The target was aldoketomutase, with the sequence: MNYKLEHACIRVFDLDKSQKFYEDALGLEVVNKKDFSEYKFTLVYMSDENRNFEIELTYNYDTEKPYELGHGFSHFAVVTEDINASFANHEKMGVTCTPIKSLGEGFATFYFIEDPDGYKIEVIEKK

The starting binder was a nanobody, numbered here sequentially along its chain: QVQLQESGGGLVQPGGSLRLSCAASGSISNIFALGWYRQAPGKQREQVATIVSGRGIYYADSVKGRFTISRDNAKNTVYLQMNSLKPEDTAVYYCNAFGVSGREGFYDSWGQGTQVTVSS

Folding the sequences together gives this model.
């Protein structure tokens, strides 16, 4: 039996705001959209150019307040070839960022950003 | 938020050993990086050893083979075993925790420091 990771689902309070965040901050693209208006929800699937894994944004129309994220799930991660340019871009955009933490020469260089709902994304320097 | 309390510093002769402890309390399950830094008088704070979630353990070149970082999850404590101490290891040693919390956001917490003095 062969399995392939397909997607991870997060619930979002404001679909347009979240979609724009992933487009602008991470360069992701919408690869599918499923509108179930009769059942009061919409699904948006987003991915990078390689299309190997998707983030599913689930928007429930009747949600009255932001979701509580809890403490169990930690974060997603992405890689970038130029972490300093990435960080400068996220700061310019006003995205919540931690400082870059650089441990040793090539051991670990990363920072974190936060999406509109508070989901955390680790930005990792590609070697 | 996580709170950090260091202990175990002191005066030791060159070639001796010390074991530093850092007791962590609060939102411990959200710690992404946990480790030790040090600062000698008149110098910048420098990295010593850090456990990074999912990545392993970093050691500064100046301490590799002499220092060992470890953690006891049951006691929420991280340790720095310092062997073969040299005068250049004299510094205040700080525990640091960098965490990612869905409820509380990000945090970068420091202990108050513990003095290590290596003198003949």
């Amino acid at each position: 039996m062969n399995y392939k990771l397909e997607h991870a689902c997060i619930r979002v309070f404001d679909l347009d705001k979240s979609q724009k965040f992933y487009e602008d901050a991470l360069g992701l693209e919408v690869v599918n959209k499923k509108d179930f208006s009769e059942y009061k929800f919409t699904l948006v699937y987003m991915s990078d150019e390689n299309r190997n894994f998707e983030i599913e944004l689930t928007y429930n129309y009747d949600t009255e307040k932001p979701y509580e994220l809890g403490h169990g799930f930690s974060h997603f991660a992405v890689v970038t070839e130029d972490i300093n340019a990435s960080f400068a871009n996220h700061e310019k955009m006003g995205v919540t960022c931690t400082p870059i933490k650089s441990l040793g020469e090539g051991f670990a260089t990363f920072y974190f950003i936060e999406d509109p709902d508070g989901y955390k994304i680790e930005v990792i320097e590609k070697k | 938020q996580v709170q950090l309390q260091e202990s175990g510093g002191g005066l030791v002769q060159p070639g001796g050993s010390l074991r530093l402890s850092c007791a962590a309390s609060g939102s411990i399950s959200n710690i992404f990086a946990l480790g030790w830094y040090r600062q000698a008088p008149g110098k910048q704070r420098e990295q010593v050893a850090t456990i990074v979630s999912g990545r392993g353990i970093y050691y500064a070149d100046s301490v590799k083979g002499r220092f060992t970082i470890s953690r006891d999850n049951a006691k929420n404590t991280v340790y720095l075993q310092m062997n073969s101490l040299k005068p250049e290891d004299t510094a205040v040693y700080y525990c640091n925790a960098f965490g990612v919390s869905g409820r509380e956001g990000f945090y970068d917490s420091w202990g108050q420091g513990t003095q290590v003095t290596v003198s003949s």

Every structure and every change in binding came from computation rather than measurement.

The first mutant combined R55K, N96Q, F98Y and G102S, and was predicted to be unfavorable for binding. In the starting binder, R55 in CDR2 formed a salt bridge with target E122, and F98 in CDR3 lay against target T98, K101 and F112. Binder N96 and G102 only grazed the surface. The mutant could not be placed reliably on the target, so no single substitution could be blamed.

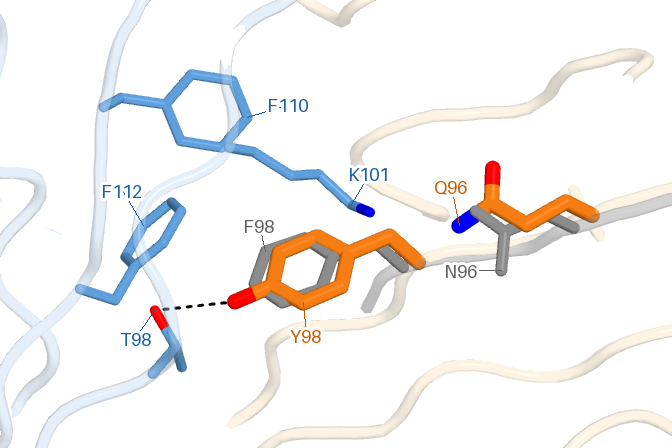
Binder F98Y and N96Q near target T98, K101, F110 and F112, with old side chains in gray, new ones in orange and target residues in blue. In every panel, a dashed line is a polar contact in that particular model; a bond that most other predictions lack is treated as absent in the text.

With V100I and F106D, both in CDR3, the predicted affinity stayed about where it was. Binder V100 had touched target F112 and K120, whereas I100 touched only F112. The ring of binder F106 had rested on target T98, F112 and K120, and the aspartate found no lasting partner. New contacts, from binder V52 to target L103 and binder Y107 to target P99, may have offset these losses. The starting binder remained the best design so far.

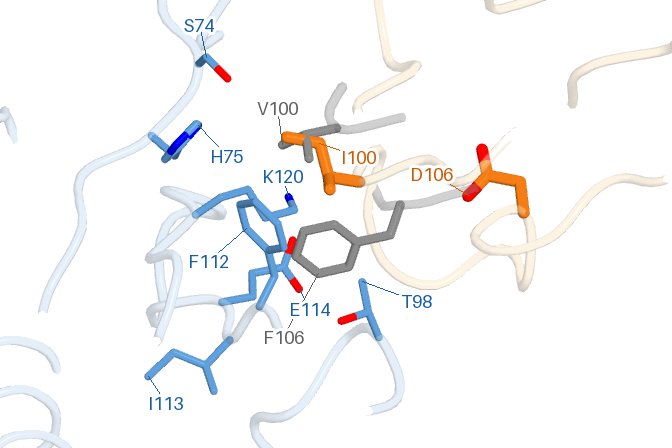
Binder V100I and F106D, with target residues including T98, F112 and K120.

For the F106A mutant, the interface was predicted to bind far worse. Alanine removed the ring that had covered target T98, F112 and K120, and no dependable bound arrangement emerged. Lost nonpolar packing was a plausible cause, but aspartate had been tolerated here alongside V100I, so the need for the ring apparently depended on the rest of the loop.

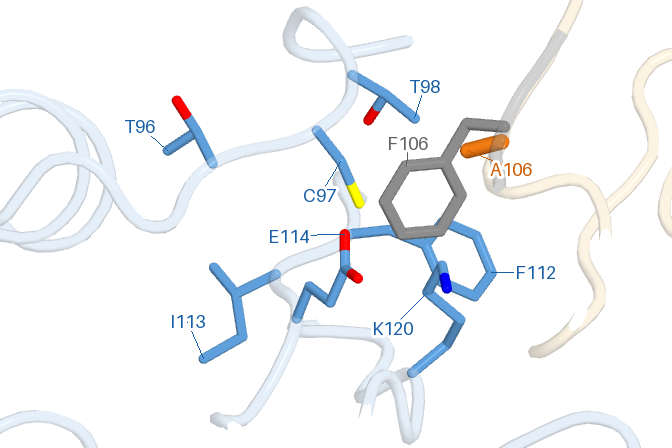
Binder F106A, with target residues including C97, T98, F112 and K120.

The pair F32M and V52M was computed to be unfavorable for binding. Binder F32, in CDR1, had sat among target H75, F110, F112 and E122, while binder V52, in CDR2, met target F107. Flexible methionines may have fitted these largely aromatic surfaces less well than a rigid ring and a compact valine, although the mutant's position was too uncertain to show it.

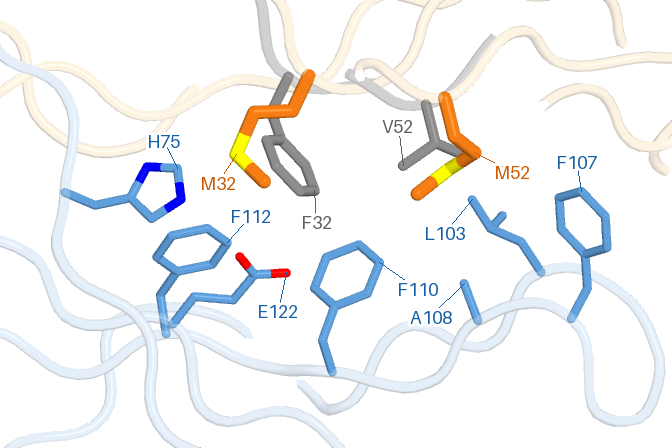
Binder F32M and V52M, with target residues including H75, F107, F110 and F112.

With N30H, Y58W, V100A and G102S, the predicted affinity rose. In CDR1, H30 reached target S74, where asparagine had made no steady contact. In CDR2, W58 kept the tyrosine's contacts with target G104 and F107 but gave up L103. Binder V52 picked up target L103 and A108, and binder R55 settled against target F107. Meanwhile, binder A100 and S102 held no stable contacts, and binder F32 left target F110 and E122. Better packing around target F107 may have outweighed the losses, though no substitution was tested alone. All four were carried forward.

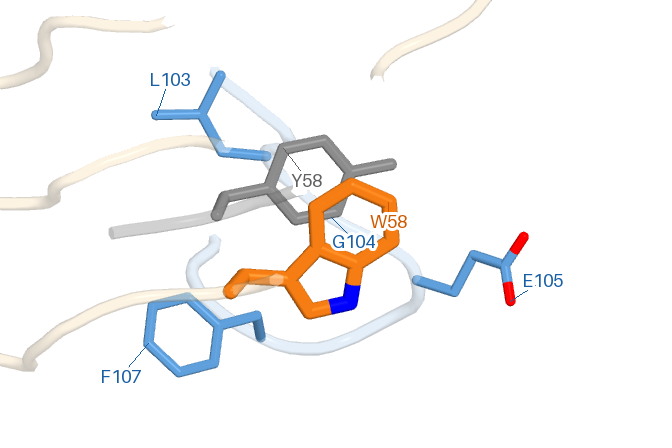
Binder Y58W beside target L103, G104, E105 and F107.

The mutant adding F32W and F106L was predicted to bind worse than this new best design so far. Binder W32 kept target H75 and F112, reached K120 and formed a hydrogen bond with S74. Binder L106 retained target T98, F112 and K120 but lost C97, and binder V52 slipped off target L103. The extra hydrogen bond apparently did not repay the disturbed packing.

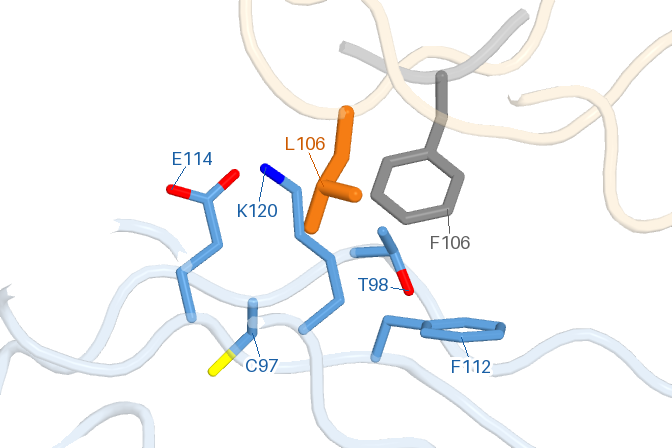
Binder F106L beside target C97, T98, F112, E114 and K120.

Together, R55K, G56P, F98Y and F106W were predicted to be strongly unfavorable for binding. Binder R55 had paired with target E122 and lain along F107, A108 and I124, while binder G56 brushed target F107. Binder F98 and F106 had shared target T98 and F112. Larger rings could have crowded that patch, or proline could have strained CDR2, but without a reliable complex these remained guesses.

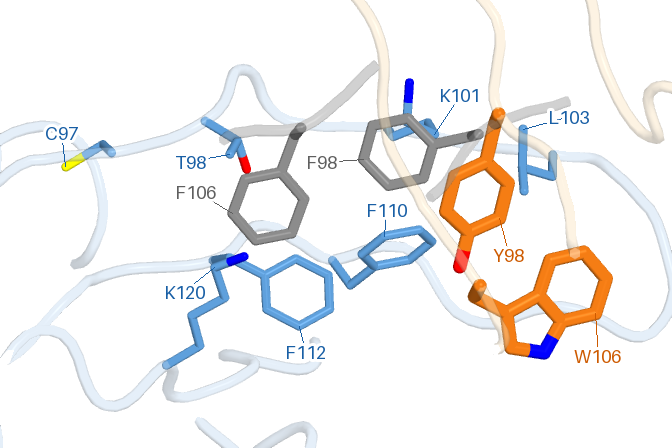
Binder F98Y and F106W, with target residues including T98, K101, F110 and F112.

With F106A alone, now made in the best design so far, the computed affinity fell. Alanine still touched target C97 and T98 but could not reach F112 or K120. Binder A100 gained target F112 and binder F32 regained target F110 and E122, while CDR2 lost contacts with target L103 and A108. Partial cover by neighbors might explain why the penalty was milder than in the starting binder.

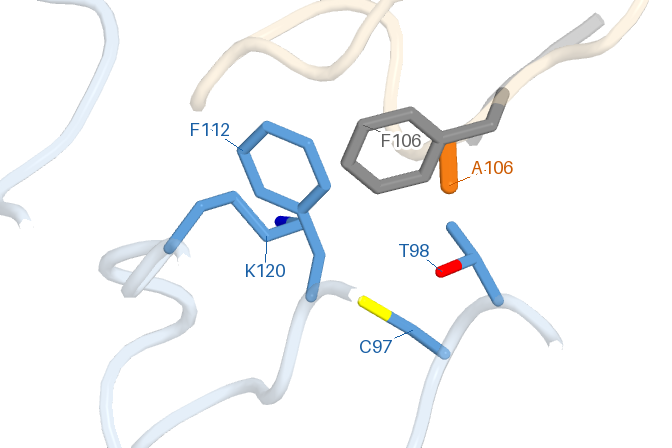
Binder F106A beside target C97, T98, F112 and K120.

For the mutant with S29D, H30D, G56I and F106L, the interface was expected to bind far worse. Binder S29 had hydrogen-bonded to the backbone of target H71, and binder H30 had leaned on target S74. Adjacent aspartates would be costly to strip of water there. The other substitutions added bulk near target F107 and removed a ring from target F112. No trustworthy structure was available to separate these effects.

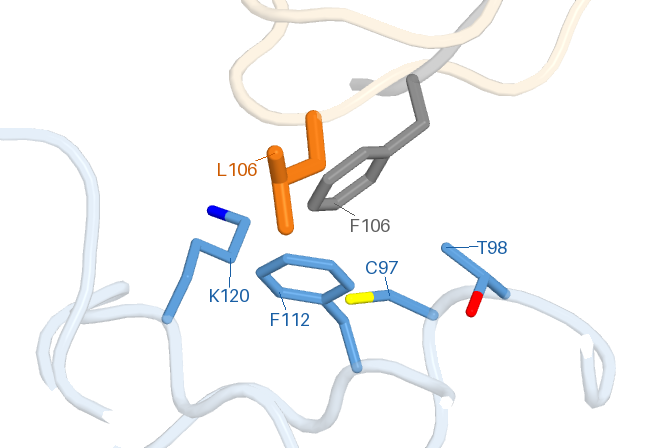
Binder F106L beside target C97, T98, F112 and K120.

R103G, in CDR3, was predicted to be favorable for binding. The arginine had held no steady contact, and the glycine only skimmed target L69 and K120. Elsewhere, binder V52 gained target F110, binder A100 gained target K120, and binder F106 traded target C97 for I113. Removing a long, charged side chain probably let the loop settle closer, helped by the wide range of backbone angles open to glycine. R103G was carried forward.

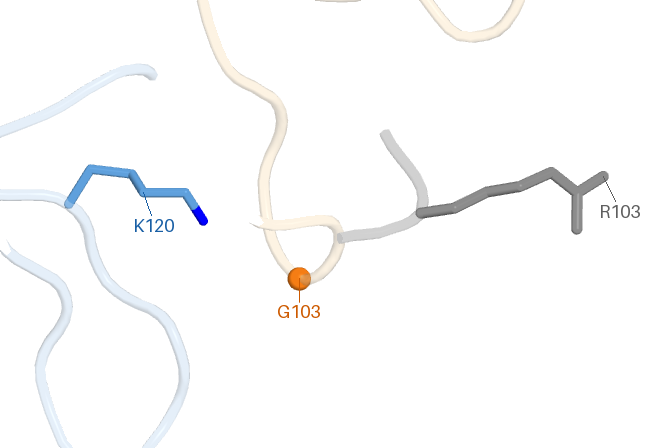
Binder R103G near target K120, with the old binder laid onto the new pose.

With F32K and G105Q, the modelled affinity rose. Binder F32 had rested on target F112, whereas K32 lay along target F110 and formed a salt bridge with E122. Lysine can suit such a mixed site, offering a hydrocarbon stem to the ring and a positive tip to the acid. Binder R55 gave up target E122 and A108, hydrogen-bonded to the backbone of target F107 and approached the like-charged K127. Binder N96 gained a hydrogen bond to target K101, while binder V52 lost target F110. Because binder Q105 made no lasting contact, K32 seemed the likelier contributor, but neither was isolated. Both entered the best design so far.

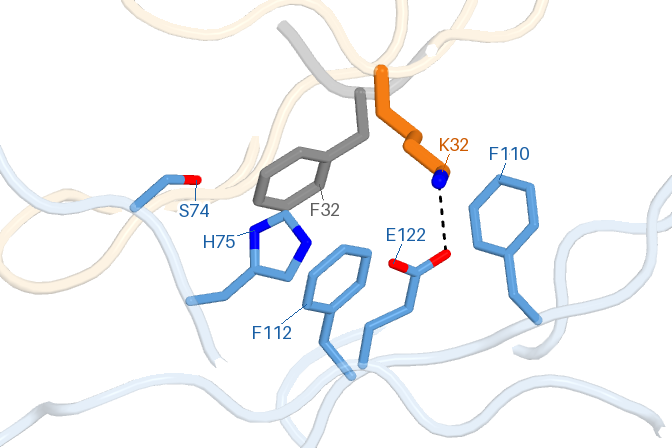
Binder F32K beside target S74, H75, F110, F112 and E122.

For the G103I mutant, the interface was predicted to bind far worse. In the best design so far, binder G103 made a backbone-to-backbone hydrogen bond with target G118. Isoleucine touched target H71 instead, and binder S101 and S102 lost their hydrogen bonds to the backbone of target F73 and S74. A bulky, β-branched residue probably prevented the loop shape that these bonds required.

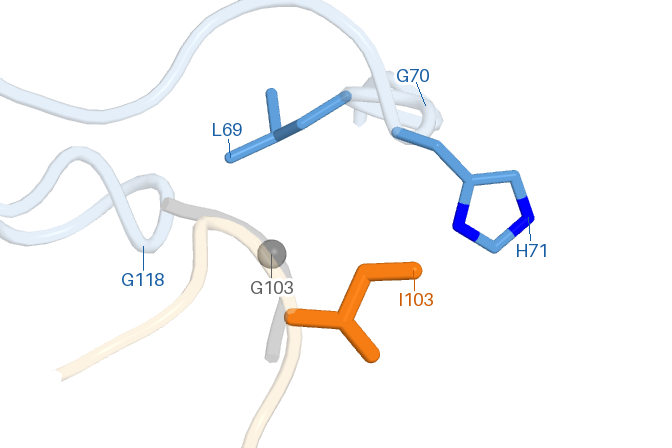
Binder G103I beside target L69, G70, H71 and G118.

R55D with G103P was computed to be highly unfavorable for binding. Aspartate lacked the reach and donor groups with which binder R55 had engaged target F107, even if its charge might have suited target K127. Proline restricted the backbone and removed its amide hydrogen where binder G103 had bonded to target G118. Either could have mattered, as the mutant found no convincing position.

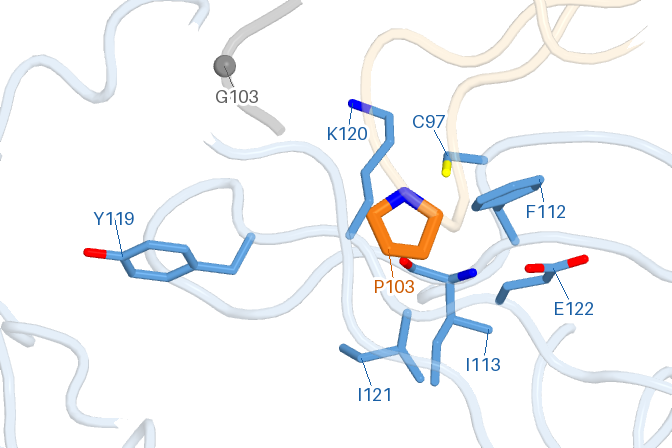
Binder G103P, with the mutant laid onto the earlier design's pose, near target residues including F112, Y119 and K120.

With F106N, the predicted affinity fell sharply. Binder F106 had covered target C97, T98 and P99, and the mutant's placement was unresolved. A small polar amide was presumably a poor replacement for a broad ring on this fairly nonpolar stretch, in line with the alanine mutants, although the earlier tolerance of aspartate alongside V100I argued against an absolute rule.

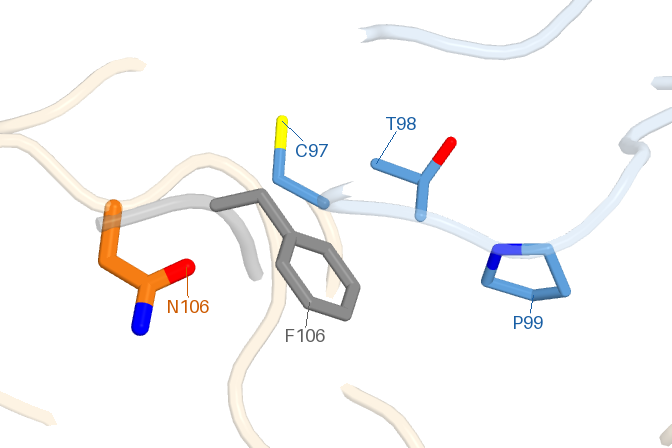
Binder F106N beside target C97, T98 and P99.

The mutant carrying R55H, S101L, F106W and D108E was predicted to bind far worse. Binder H55 touched target F107 and A108 but lacked arginine's hydrogen bond. Binder L101 lost serine's bonds to target F73 and K120, and binder W106 found no stable contact. Binder E108 preserved the salt bridge to target K101, but binder N96 lost its bond there. Target F112 gained binder K32 while losing binder F98 and A100. The pattern suggested that much of CDR3 had been dislodged.

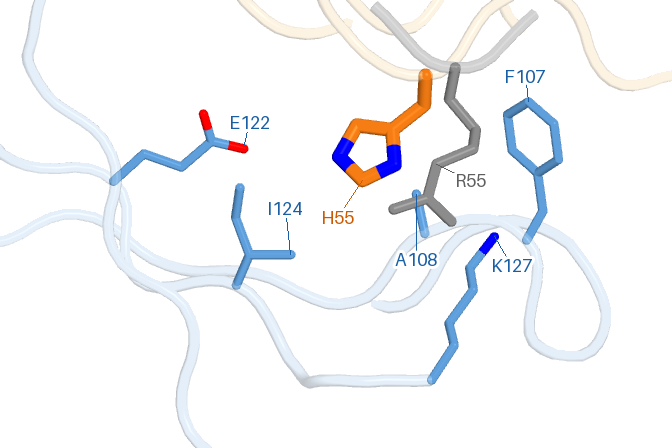
Binder R55H beside target F107, A108, E122, I124 and K127.

The combination of H30G, S102P, F106Y and Y107R was predicted to be very unfavorable for binding. Binder S102 had nestled against target F73 and Y119 and hydrogen-bonded to the backbone of S74 and K120, a role proline could hardly fill without a hydroxyl or an amide hydrogen. Glycine removed the binder histidine that met target S74, and tyrosine added a hydroxyl to the ring facing target C97, T98 and P99. Binder Y107 had made no steady contact. With no reliable complex, the cause stayed open.

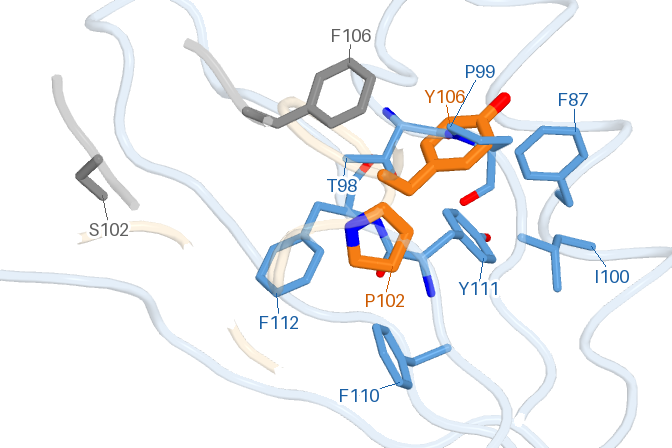
Binder S102P and F106Y, with the mutant laid onto the earlier design's pose, near target residues including T98, P99 and F112.

The best design overall carried N30H, F32K, Y58W, V100A, G102S, R103G and G105Q. It was predicted to bind far better than the start, with moderate confidence in the modelled interface. Its sequence was: QVQLQESGGGLVQPGGSLRLSCAASGSISHIKALGWYRQAPGKQREQVATIVSGRGIWYADSVKGRFTISRDNAKNTVYLQMNSLKPEDTAVYYCNAFGASSGEQFYDSWGQGTQVTVSS

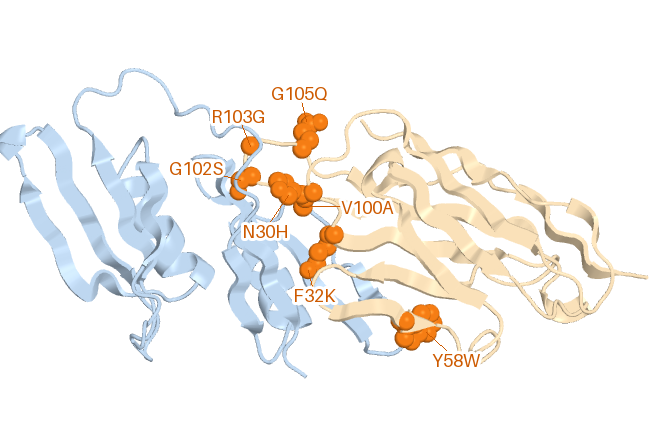
The final complex, with the target in pale blue, the binder in pale orange and side chains that differ from the start as orange spheres.

The predictions favored a CDR3 that lay close to the target backbone, with serines at binder positions 101 and 102 bonding to target F73, S74 and K120, and glycine at 103 meeting target G118. They favored keeping binder F98 and F106 over the surface around target T98, with binder N96 and D108 as polar partners for target K101. Around target L103 and F107, the preferred binder offered a compact V52, an aromatic W58 and hydrogen bonds from Q47 and R55, while its K32 supplied a positive charge for target E122. Several of these preferences rested on contacts or grouped substitutions alone. The clearest things to avoid were a bulky side chain at binder position 103 and shrinking F106 on its own. Proline in the contacting loops and replacement of R55 also accompanied weaker predicted binding, though only ever alongside other substitutions.